# A nanobody at the tyrosine loop of a STAS domain

A single tyrosine, set in a loop among acidic and small polar residues, marked the binding site on a STAS domain-containing protein from Terrabacteria group bacterium ANGP1. The binder was a 120-residue nanobody, numbered here sequentially along its chain. All structures and effects on binding were computed by a predictive model, and none was measured.

Target sequence: MMDPLAAVRVILKGDVVVASLEGEVDLSNARDIREDILGSIPNTATGLILDLTNTSYLDSQGIQVLLDVTELLGVRHQRIRLIVPKDALIRQVLSLTSLLSALALDQTMEDALANFQAADL

Starting nanobody: QVQLQESGGGLVQAGGSLRLSCAASGSIQLILGMGWYRQAPGKQRELVAHSRLGRPDRYADSVKGRFTISRDNAKNTVYLQMNSLKPEDTAVYYCNANVILSDGNAGFYWGQGTQVTVSS

Predicted starting complex, target first:
Amino acid sequence: MMDPLAAVRVILKGDVVVASLEGEVDLSNARDIREDILGSIPNTATGLILDLTNTSYLDSQGIQVLLDVTELLGVRHQRIRLIVPKDALIRQVLSLTSLLSALALDQTMEDALANFQAADL
Amino acid sequence: QVQLQESGGGLVQAGGSLRLSCAASGSIQLILGMGWYRQAPGKQRELVAHSRLGRPDRYADSVKGRFTISRDNAKNTVYLQMNSLKPEDTAVYYCNANVILSDGNAGFYWGQGTQVTVSS
Repeated sequence: MMDPLAAVRVILKGDVVVASLEGEVDLSNARDIREDILGSIPNTATGLILDLTNTSYLDSQGIQVLLDVTELLGVRHQRIRLIVPKDALIRQVLSLTSLLSALALDQTMEDALANFQAADL
Repeated sequence: QVQLQESGGGLVQAGGSLRLSCAASGSIQLILGMGWYRQAPGKQRELVAHSRLGRPDRYADSVKGRFTISRDNAKNTVYLQMNSLKPEDTAVYYCNANVILSDGNAGFYWGQGTQVTVSS
């Protein structure tokens, strides 16, 4: 019987994959979450929007997932943007890391989509 | 780097109590989570209790109602109060810490372990 700390839900918006991560990521599920996210992204996609709006907890393993996904997509020449609301605790955690300057963060889906389209030009 | 120092283990009779402590030292910017795992002979290491930033404490089902985790943030220390101990609780207990280091990197650390033995 499934009792997950987190779930990844995927939709397509054009040739951009939108993955929504709901719940908590820690040592027990980080590898599975990484594989679910990466497995959702075909080589033909322009990139990924990772929606963390409903992500309630990331430990050091969860932060490493964000790094790993960002690095791998960079190697594939696929873009990544993260949606992190400004009042989320996770945004405060990310602000203490060097990740904030390296990660493309948006506050809303609307902004993330707009910023993806701008890069296509 | 980060070092974790556990203390408080020992031998106790079934029904008794013990209190473990674990102090984290080093170049820590923020503790994301801190807690305890245990490993009995011939078994895999399993979660016991974990204090998590911004979330309720997490407990293994087998210890709920008997064990309580608490944290002293000023000392970067967690405590595990273990009541109503059973022989099945016999294990080496390992402190674990998930941190943001002072250089902005994420860190994941284990203590050396402390033995808890519950006699039947």

In the starting complex, the nanobody's CDR2 faced the target's Tyr57, Glu24 and Asp26. CDR1 reached from that tyrosine to the target's Val93 and Leu96, while CDR3 spanned the region from its Ser60 to its Thr97. Each candidate carried one or two swaps in the nanobody and was compared with the reference, meaning the best design up to that point.

## The target's Leu96 and Ser60

The first candidate combined L30Q with I100P and scored far below the starting design. The binder's Leu30 in CDR1 and Ile100 in CDR3 had both rested on the target's Leu96, with Ile100 also reaching Thr97. The model could not place the altered nanobody reliably. Proline may have distorted CDR3, or too much nonpolar contact may have gone at once, but the effects could not be separated.

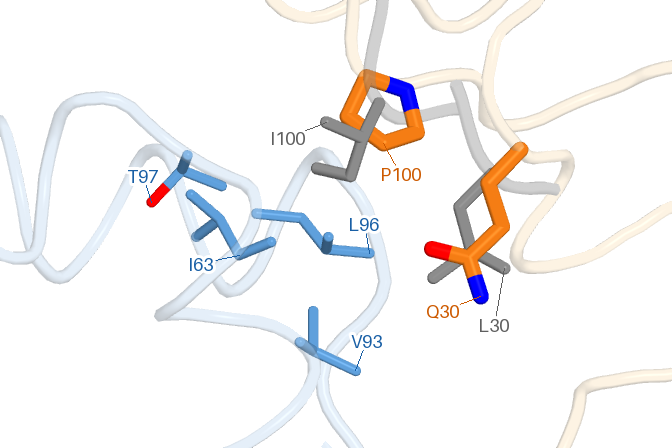
I100P and L30Q laid onto the earlier pose near the target's Val93, Leu96 and Thr97, with old side chains in gray, new ones in orange and target residues in blue. These views use one predicted model apiece and draw its polar contacts as dashes; the description keeps to bonds found in a majority of the models.

N98D and G107E, both in CDR3, were together predicted to strengthen binding. Like the asparagine before it, the binder's Asp98 lay against the target's Asp59 and Ser60 and hydrogen-bonded to the serine, but it now engaged the serine's backbone too. Glu107 only grazed that serine, giving up the backbone hydrogen bond made by glycine. The binder's Leu32 also lost touch with the target's Ser60, and its Phe108 with Gln61. A carboxylate is a good acceptor for a backbone amide, which may have outweighed these losses and the like charge of Asp59, though neither swap was tested alone. This candidate became the reference.

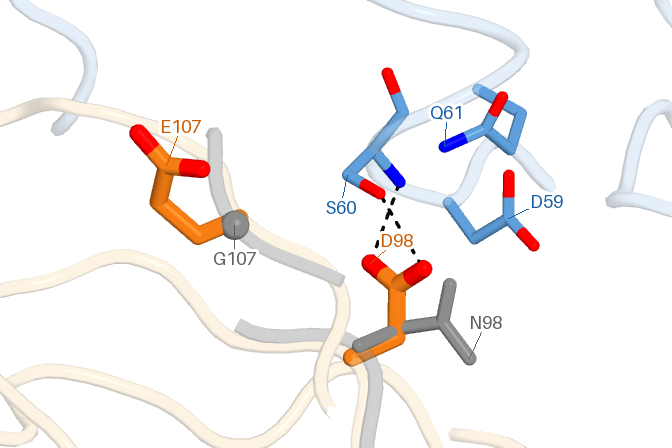
N98D and G107E beside the target's Asp59, Ser60 and Gln61.

## CDR2 and the tip of CDR3

A candidate carrying G54L and N105T was expected to be a weaker binder and was set aside. In CDR2, Leu54 pressed on the target's Leu89, which glycine had scarcely reached, while the faint contact of CDR3 position 105 moved from the target's Ser98 to its Gln64. The whole nanobody shifted. Its Gln29 gained contacts with the target's Thr97 and Ser98, but its Leu32 lost both a backbone hydrogen bond to the target's Tyr57 and its packing against Asp59 and Val93. The new contacts apparently did not repay that loss.

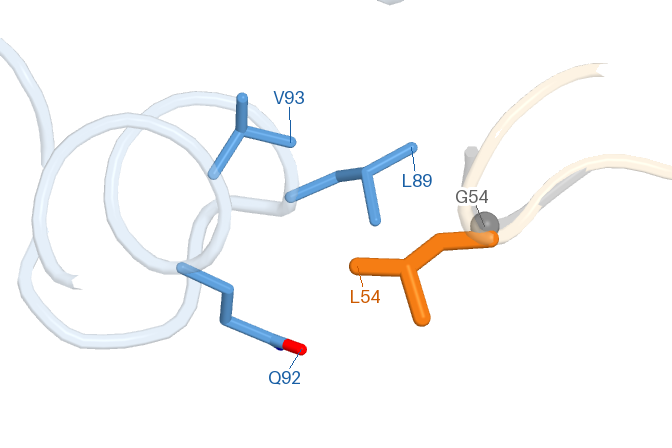
G54L near the target's Leu89, Gln92 and Val93, with the old binder laid onto the new pose.

With R52V alone, the nanobody was far less likely to bind, by the model. Its Arg52 in CDR2 had formed a salt bridge with the target's Glu24 and leaned on Tyr57, whereas the valine variant had no dependable placement. The lost charge was a tempting explanation, but this swap could not distinguish it from a poor fit of valine's branched side chain.

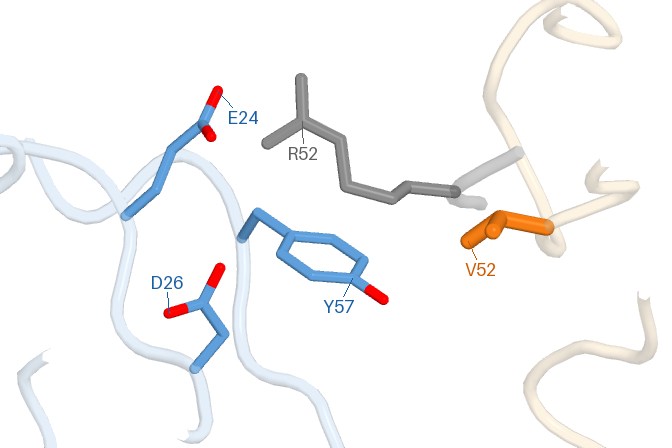
R52V beside the target's Glu24, Asp26 and Tyr57.

N105T by itself was predicted to be harmless, though no improvement. The binder's Asn105 had only brushed the target's Ser98, and threonine made no lasting contact. This pointed to G54L as the likelier cause of the earlier shift in pose.

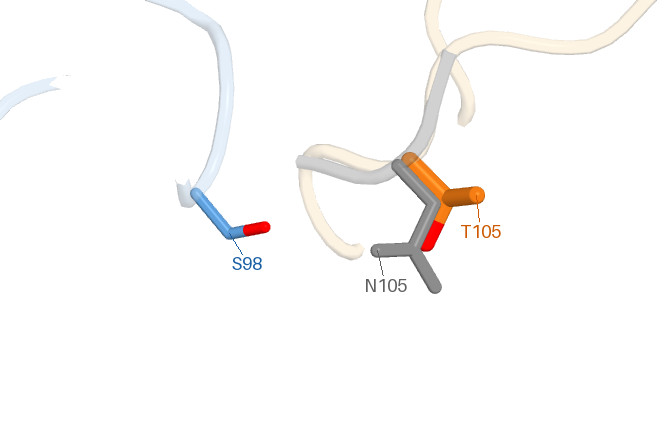
N105T near the target's Ser98.

The pair I100T and F108M scored about level with the reference and was not kept. The binder's Ile100 had covered the target's Val93, Leu96 and Thr97, and the smaller threonine just skimmed the latter two. Met108 took over phenylalanine's contact with the target's Leu27. Neither a large hydrophobe at 100 nor an aromatic ring at 108 seemed essential in this combination.

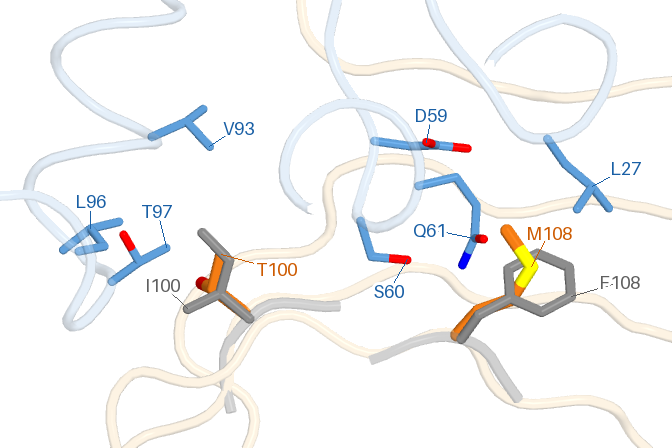
I100T and F108M with the target's Leu27, Val93, Leu96 and Thr97.

D103N left predicted binding essentially unchanged, and the reference stood. Aspartate and asparagine at this CDR3 position both lay at the fringe of the target's Ser98, so the charge probably had little to act on.

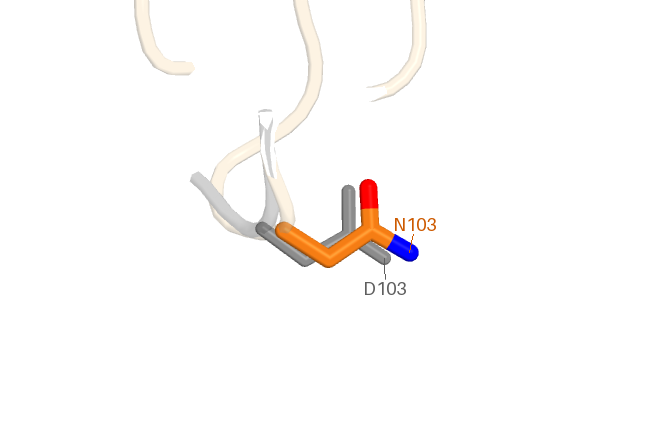
D103N, with no target residue close enough to be drawn.

## Around the target's Tyr57, Asp59 and Ser60

L32G together with D98N was predicted to be very harmful, and no credible complex emerged. The binder's Leu32 had joined two parts of the site, its backbone bonding to the target's Tyr57 while it nestled against Asp59 and Val93. Glycine removed that side chain and would be expected to loosen CDR1. D98N, facing the target's Ser60, merely restored a residue that had supported a pose in the starting design, so L32G was the stronger suspect.

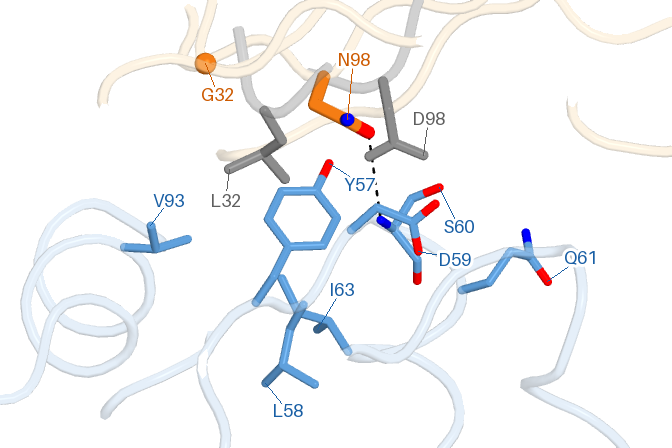
D98N and L32G among the target's Tyr57, Asp59, Ser60 and Val93.

The next candidate, N105G with A106N, scored below the reference. The binder's Ala106 had fitted against the target's Ser60 and Ile63. Asparagine added a hydrogen bond to the serine but left the isoleucine, and Gly105 had no stable contact. Although the binder's Phe108 gained packing on the target's Asp59, Ser60 and Gln61, a larger polar residue at 106 or a more flexible loop may have cost more.

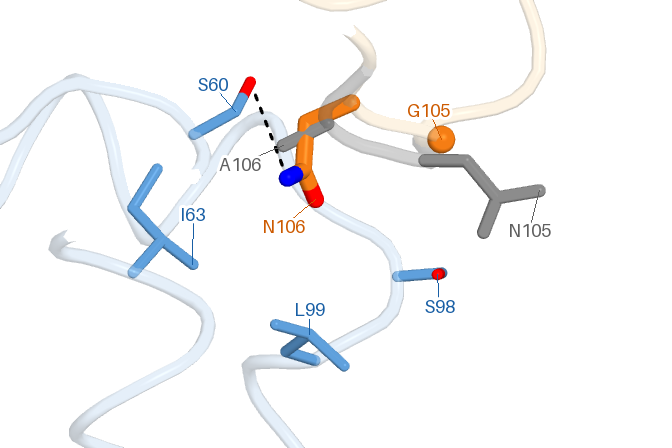
A106N and N105G near the target's Ser60, Ile63 and Ser98.

R52P was predicted to be helpful and was carried forward into a new reference. Proline gave up the salt bridge to the target's Glu24 but still lay against Tyr57. The binder's His50 now met the target's Asp26 and Tyr57, and its framework Tyr37 met Leu27, while its Leu53 left Leu89 and its Ile100 left Val93. Since valine and proline both removed the charge, the salt bridge alone could not explain their opposite outcomes. Proline's ring, which stacks well on aromatic side chains and restrains the backbone, may have settled CDR2 in a way valine could not.

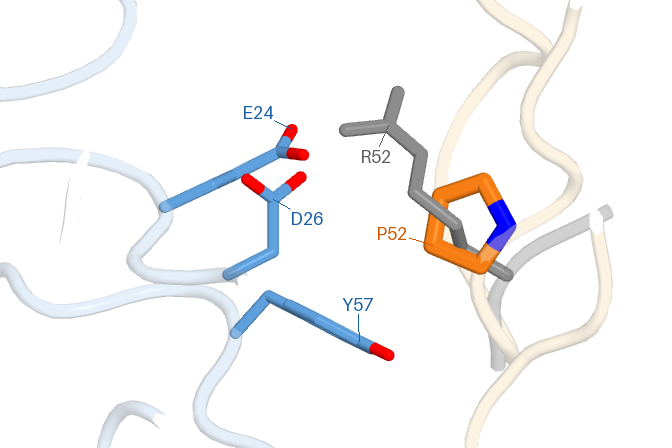
R52P beside the target's Glu24, Asp26 and Tyr57.

Combining L30S with D98E gave a candidate expected to be a far weaker binder, with no trustworthy pose. By then the binder's Leu30 made only marginal contact with the target's Leu96, whereas its Asp98 was hydrogen-bonded to Ser60. Glutamate's extra methylene could have pushed the carboxylate out of position and toward the target's Asp59, although a contribution from Ser30 could not be excluded.

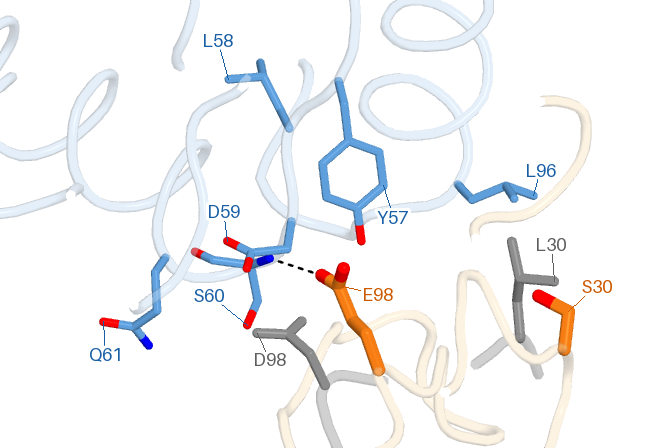
D98E and L30S with the target's Asp59, Ser60 and Leu96.

## The acidic patch and the flanks of the site

H50R and G104A made no appreciable difference to predicted binding and were not adopted. Where His50 in CDR2 had simply touched the target's Asp26 and Tyr57, arginine formed salt bridges with Asp26 and Asp59 and a hydrogen bond to the tyrosine. In CDR3, Ala104 settled on the target's Thr97, and Ile100 regained its contact with the target's Val93. The richer contacts did not explain the flat result, although the cost of stripping water from charged groups often offsets a salt bridge.

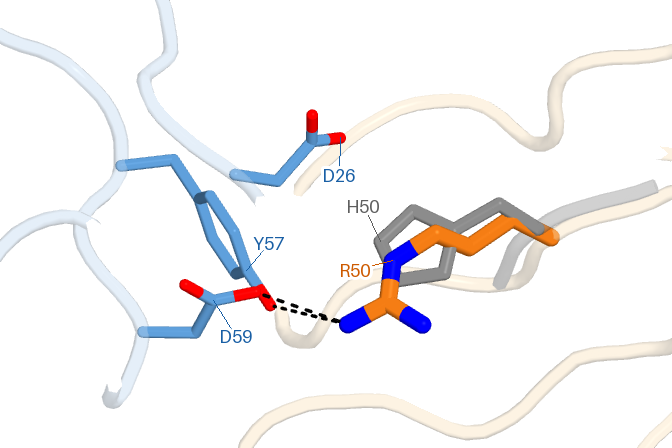
H50R beside the target's Asp26, Tyr57 and Asp59.

A candidate with L30E and F108D scored above the reference and replaced it. The binder's Glu30 lay more fully against the target's Leu96 than leucine had, plausibly through the nonpolar stem of its side chain. Asp108 exchanged phenylalanine's packing on the target's Leu27 for a hydrogen bond to Gln61, whose amide is a natural donor to a carboxylate. Either change could have supplied the gain.

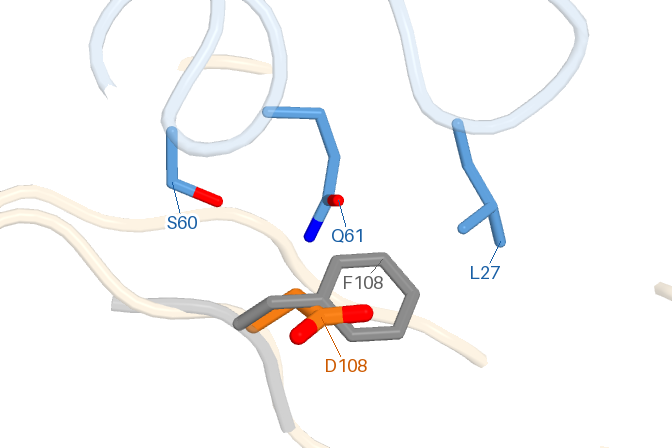
F108D near the target's Leu27, Ser60 and Gln61.

## The CDR1 contact and the outer loop positions

L32F with A106P was predicted to weaken binding severely, and the model found no convincing arrangement of the two proteins. The binder's Leu32 had sat against the target's Asp59 and Val93, and its Ala106 against Ser60. A phenyl ring may have been too bulky for the first space, or proline may have bent CDR3 away from the second.

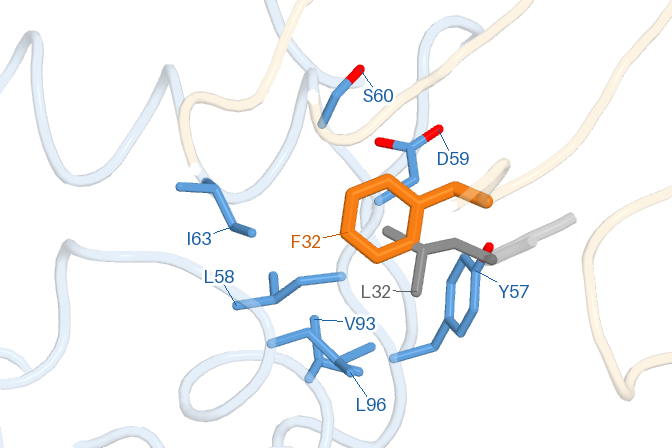
L32F among the target's Tyr57, Asp59, Ser60 and Val93.

The swaps D57N and S102G were predicted to be neutral and were left behind. Neither the binder's position 57 in CDR2 nor its position 102 in CDR3 held a persistent contact with the target, before or after.

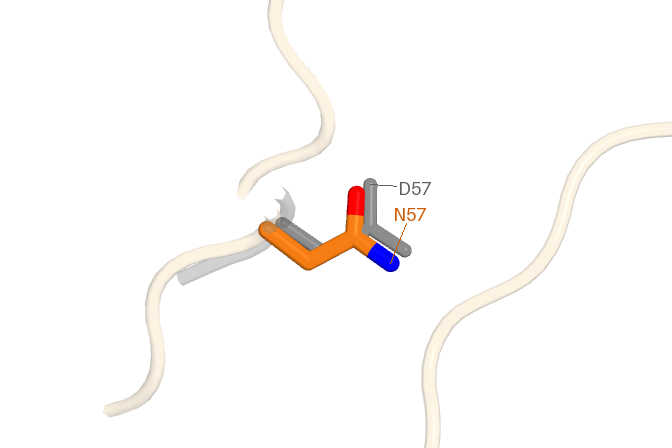
D57N in the binder, with no target residue near enough to be drawn.

S102G paired with N105L scored about the same as the reference, which was retained. Both CDR3 positions stayed clear of the target, so the added leucine apparently found no surface to cover.

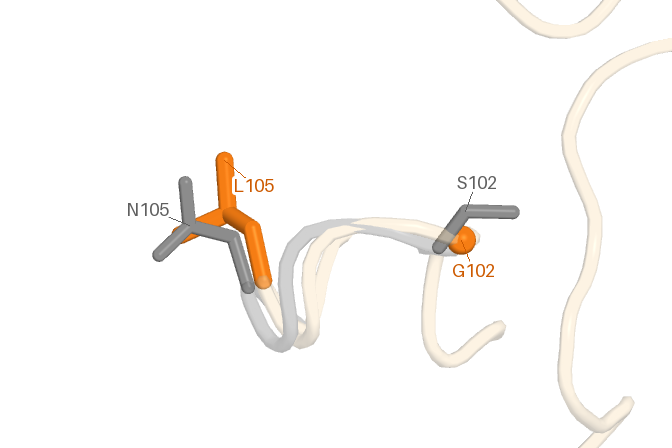
N105L and S102G, with no target residue close enough to be drawn.

With L32I and D108Y, the nanobody was much less likely to bind, by the model. Its Ile32 preserved leucine's backbone hydrogen bond to the target's Tyr57 and the contacts with Asp59 and Val93, and also packed on the tyrosine. Tyr108 lay against the target's Leu27 and Gln61 but lost aspartate's hydrogen bond to the glutamine. That loss, or strain from isoleucine's branching near the backbone, may have contributed, but the contacts did not account for so large a drop.

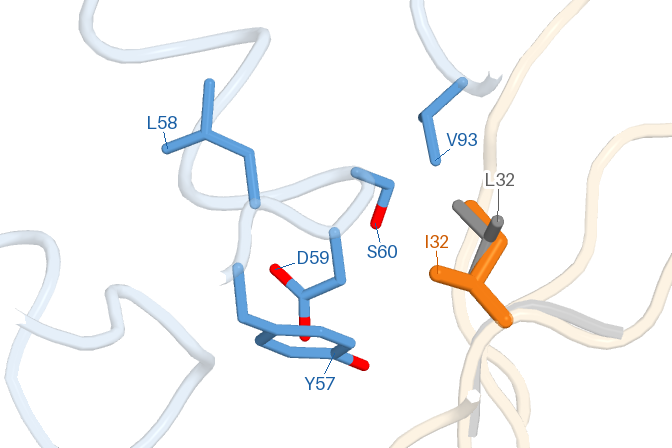
L32I beside the target's Tyr57, Asp59 and Val93.

D57N on its own was predicted neither to strengthen nor to weaken binding, and it was not kept. The binder's residue 57 remained away from the target. Its His50 gained a hydrogen bond to the target's Asp26, with no evident benefit.

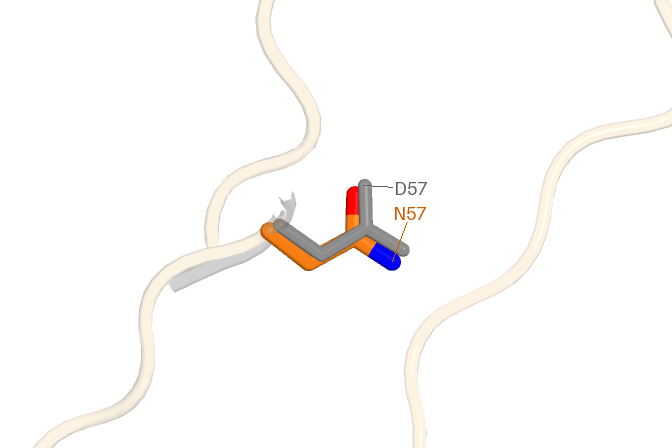
The single swap D57N, with no target residue within drawing range.

## The complex as a whole

The best design was the reference established by L30E and F108D, which also carried N98D, G107E and R52P. It scored far above the starting nanobody, and its interface was modelled with confidence.

Final nanobody: QVQLQESGGGLVQAGGSLRLSCAASGSIQEILGMGWYRQAPGKQRELVAHSPLGRPDRYADSVKGRFTISRDNAKNTVYLQMNSLKPEDTAVYYCNADVILSDGNAEDYWGQGTQVTVSS

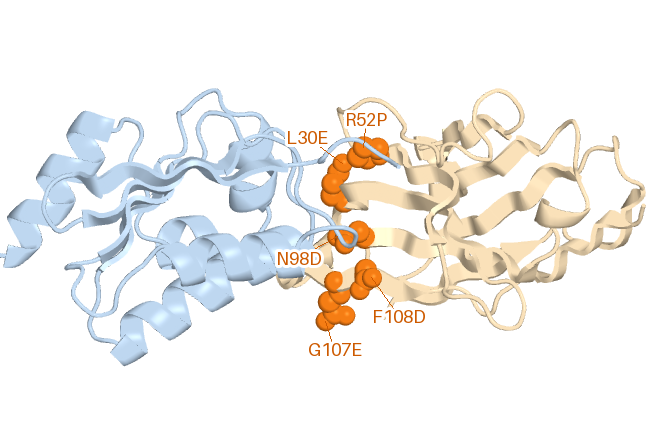
The whole final complex, with the target in pale blue, the binder in pale orange and the side chains that differ from the start as orange spheres.

The predictions favored a binder built around the target's Tyr57, with a backbone hydrogen bond from Leu32 and packing from His50, Pro52 and Arg55. The binder's Arg55 and Arg58 paired with the target's Glu24 and Asp26, respectively, though neither arginine was varied. At the target's Ser60 and Gln61, the favored design used short hydrogen-bond acceptors, Asp98 and Asp108, alongside a small Ala106. Nonpolar contact completed the interface: the binder's Leu32 met the target's Val93, its Glu30 and Ile100 met Leu96, and its framework Tyr37 and Trp110 met Leu27.

The predictions argued against valine at binder position 52 and probably against leucine at 54. Every candidate that replaced Leu32, lengthened Asp98, enlarged Ala106 or put proline into CDR3 also fared worse, although each carried a second swap. Added positive charge at 50 and changes at 57 and 102 to 105 brought no predicted gain. Overall, the model favored a close fit at the tyrosine and well-placed hydrogen bonds at the neighboring serine and glutamine over simply adding contacts.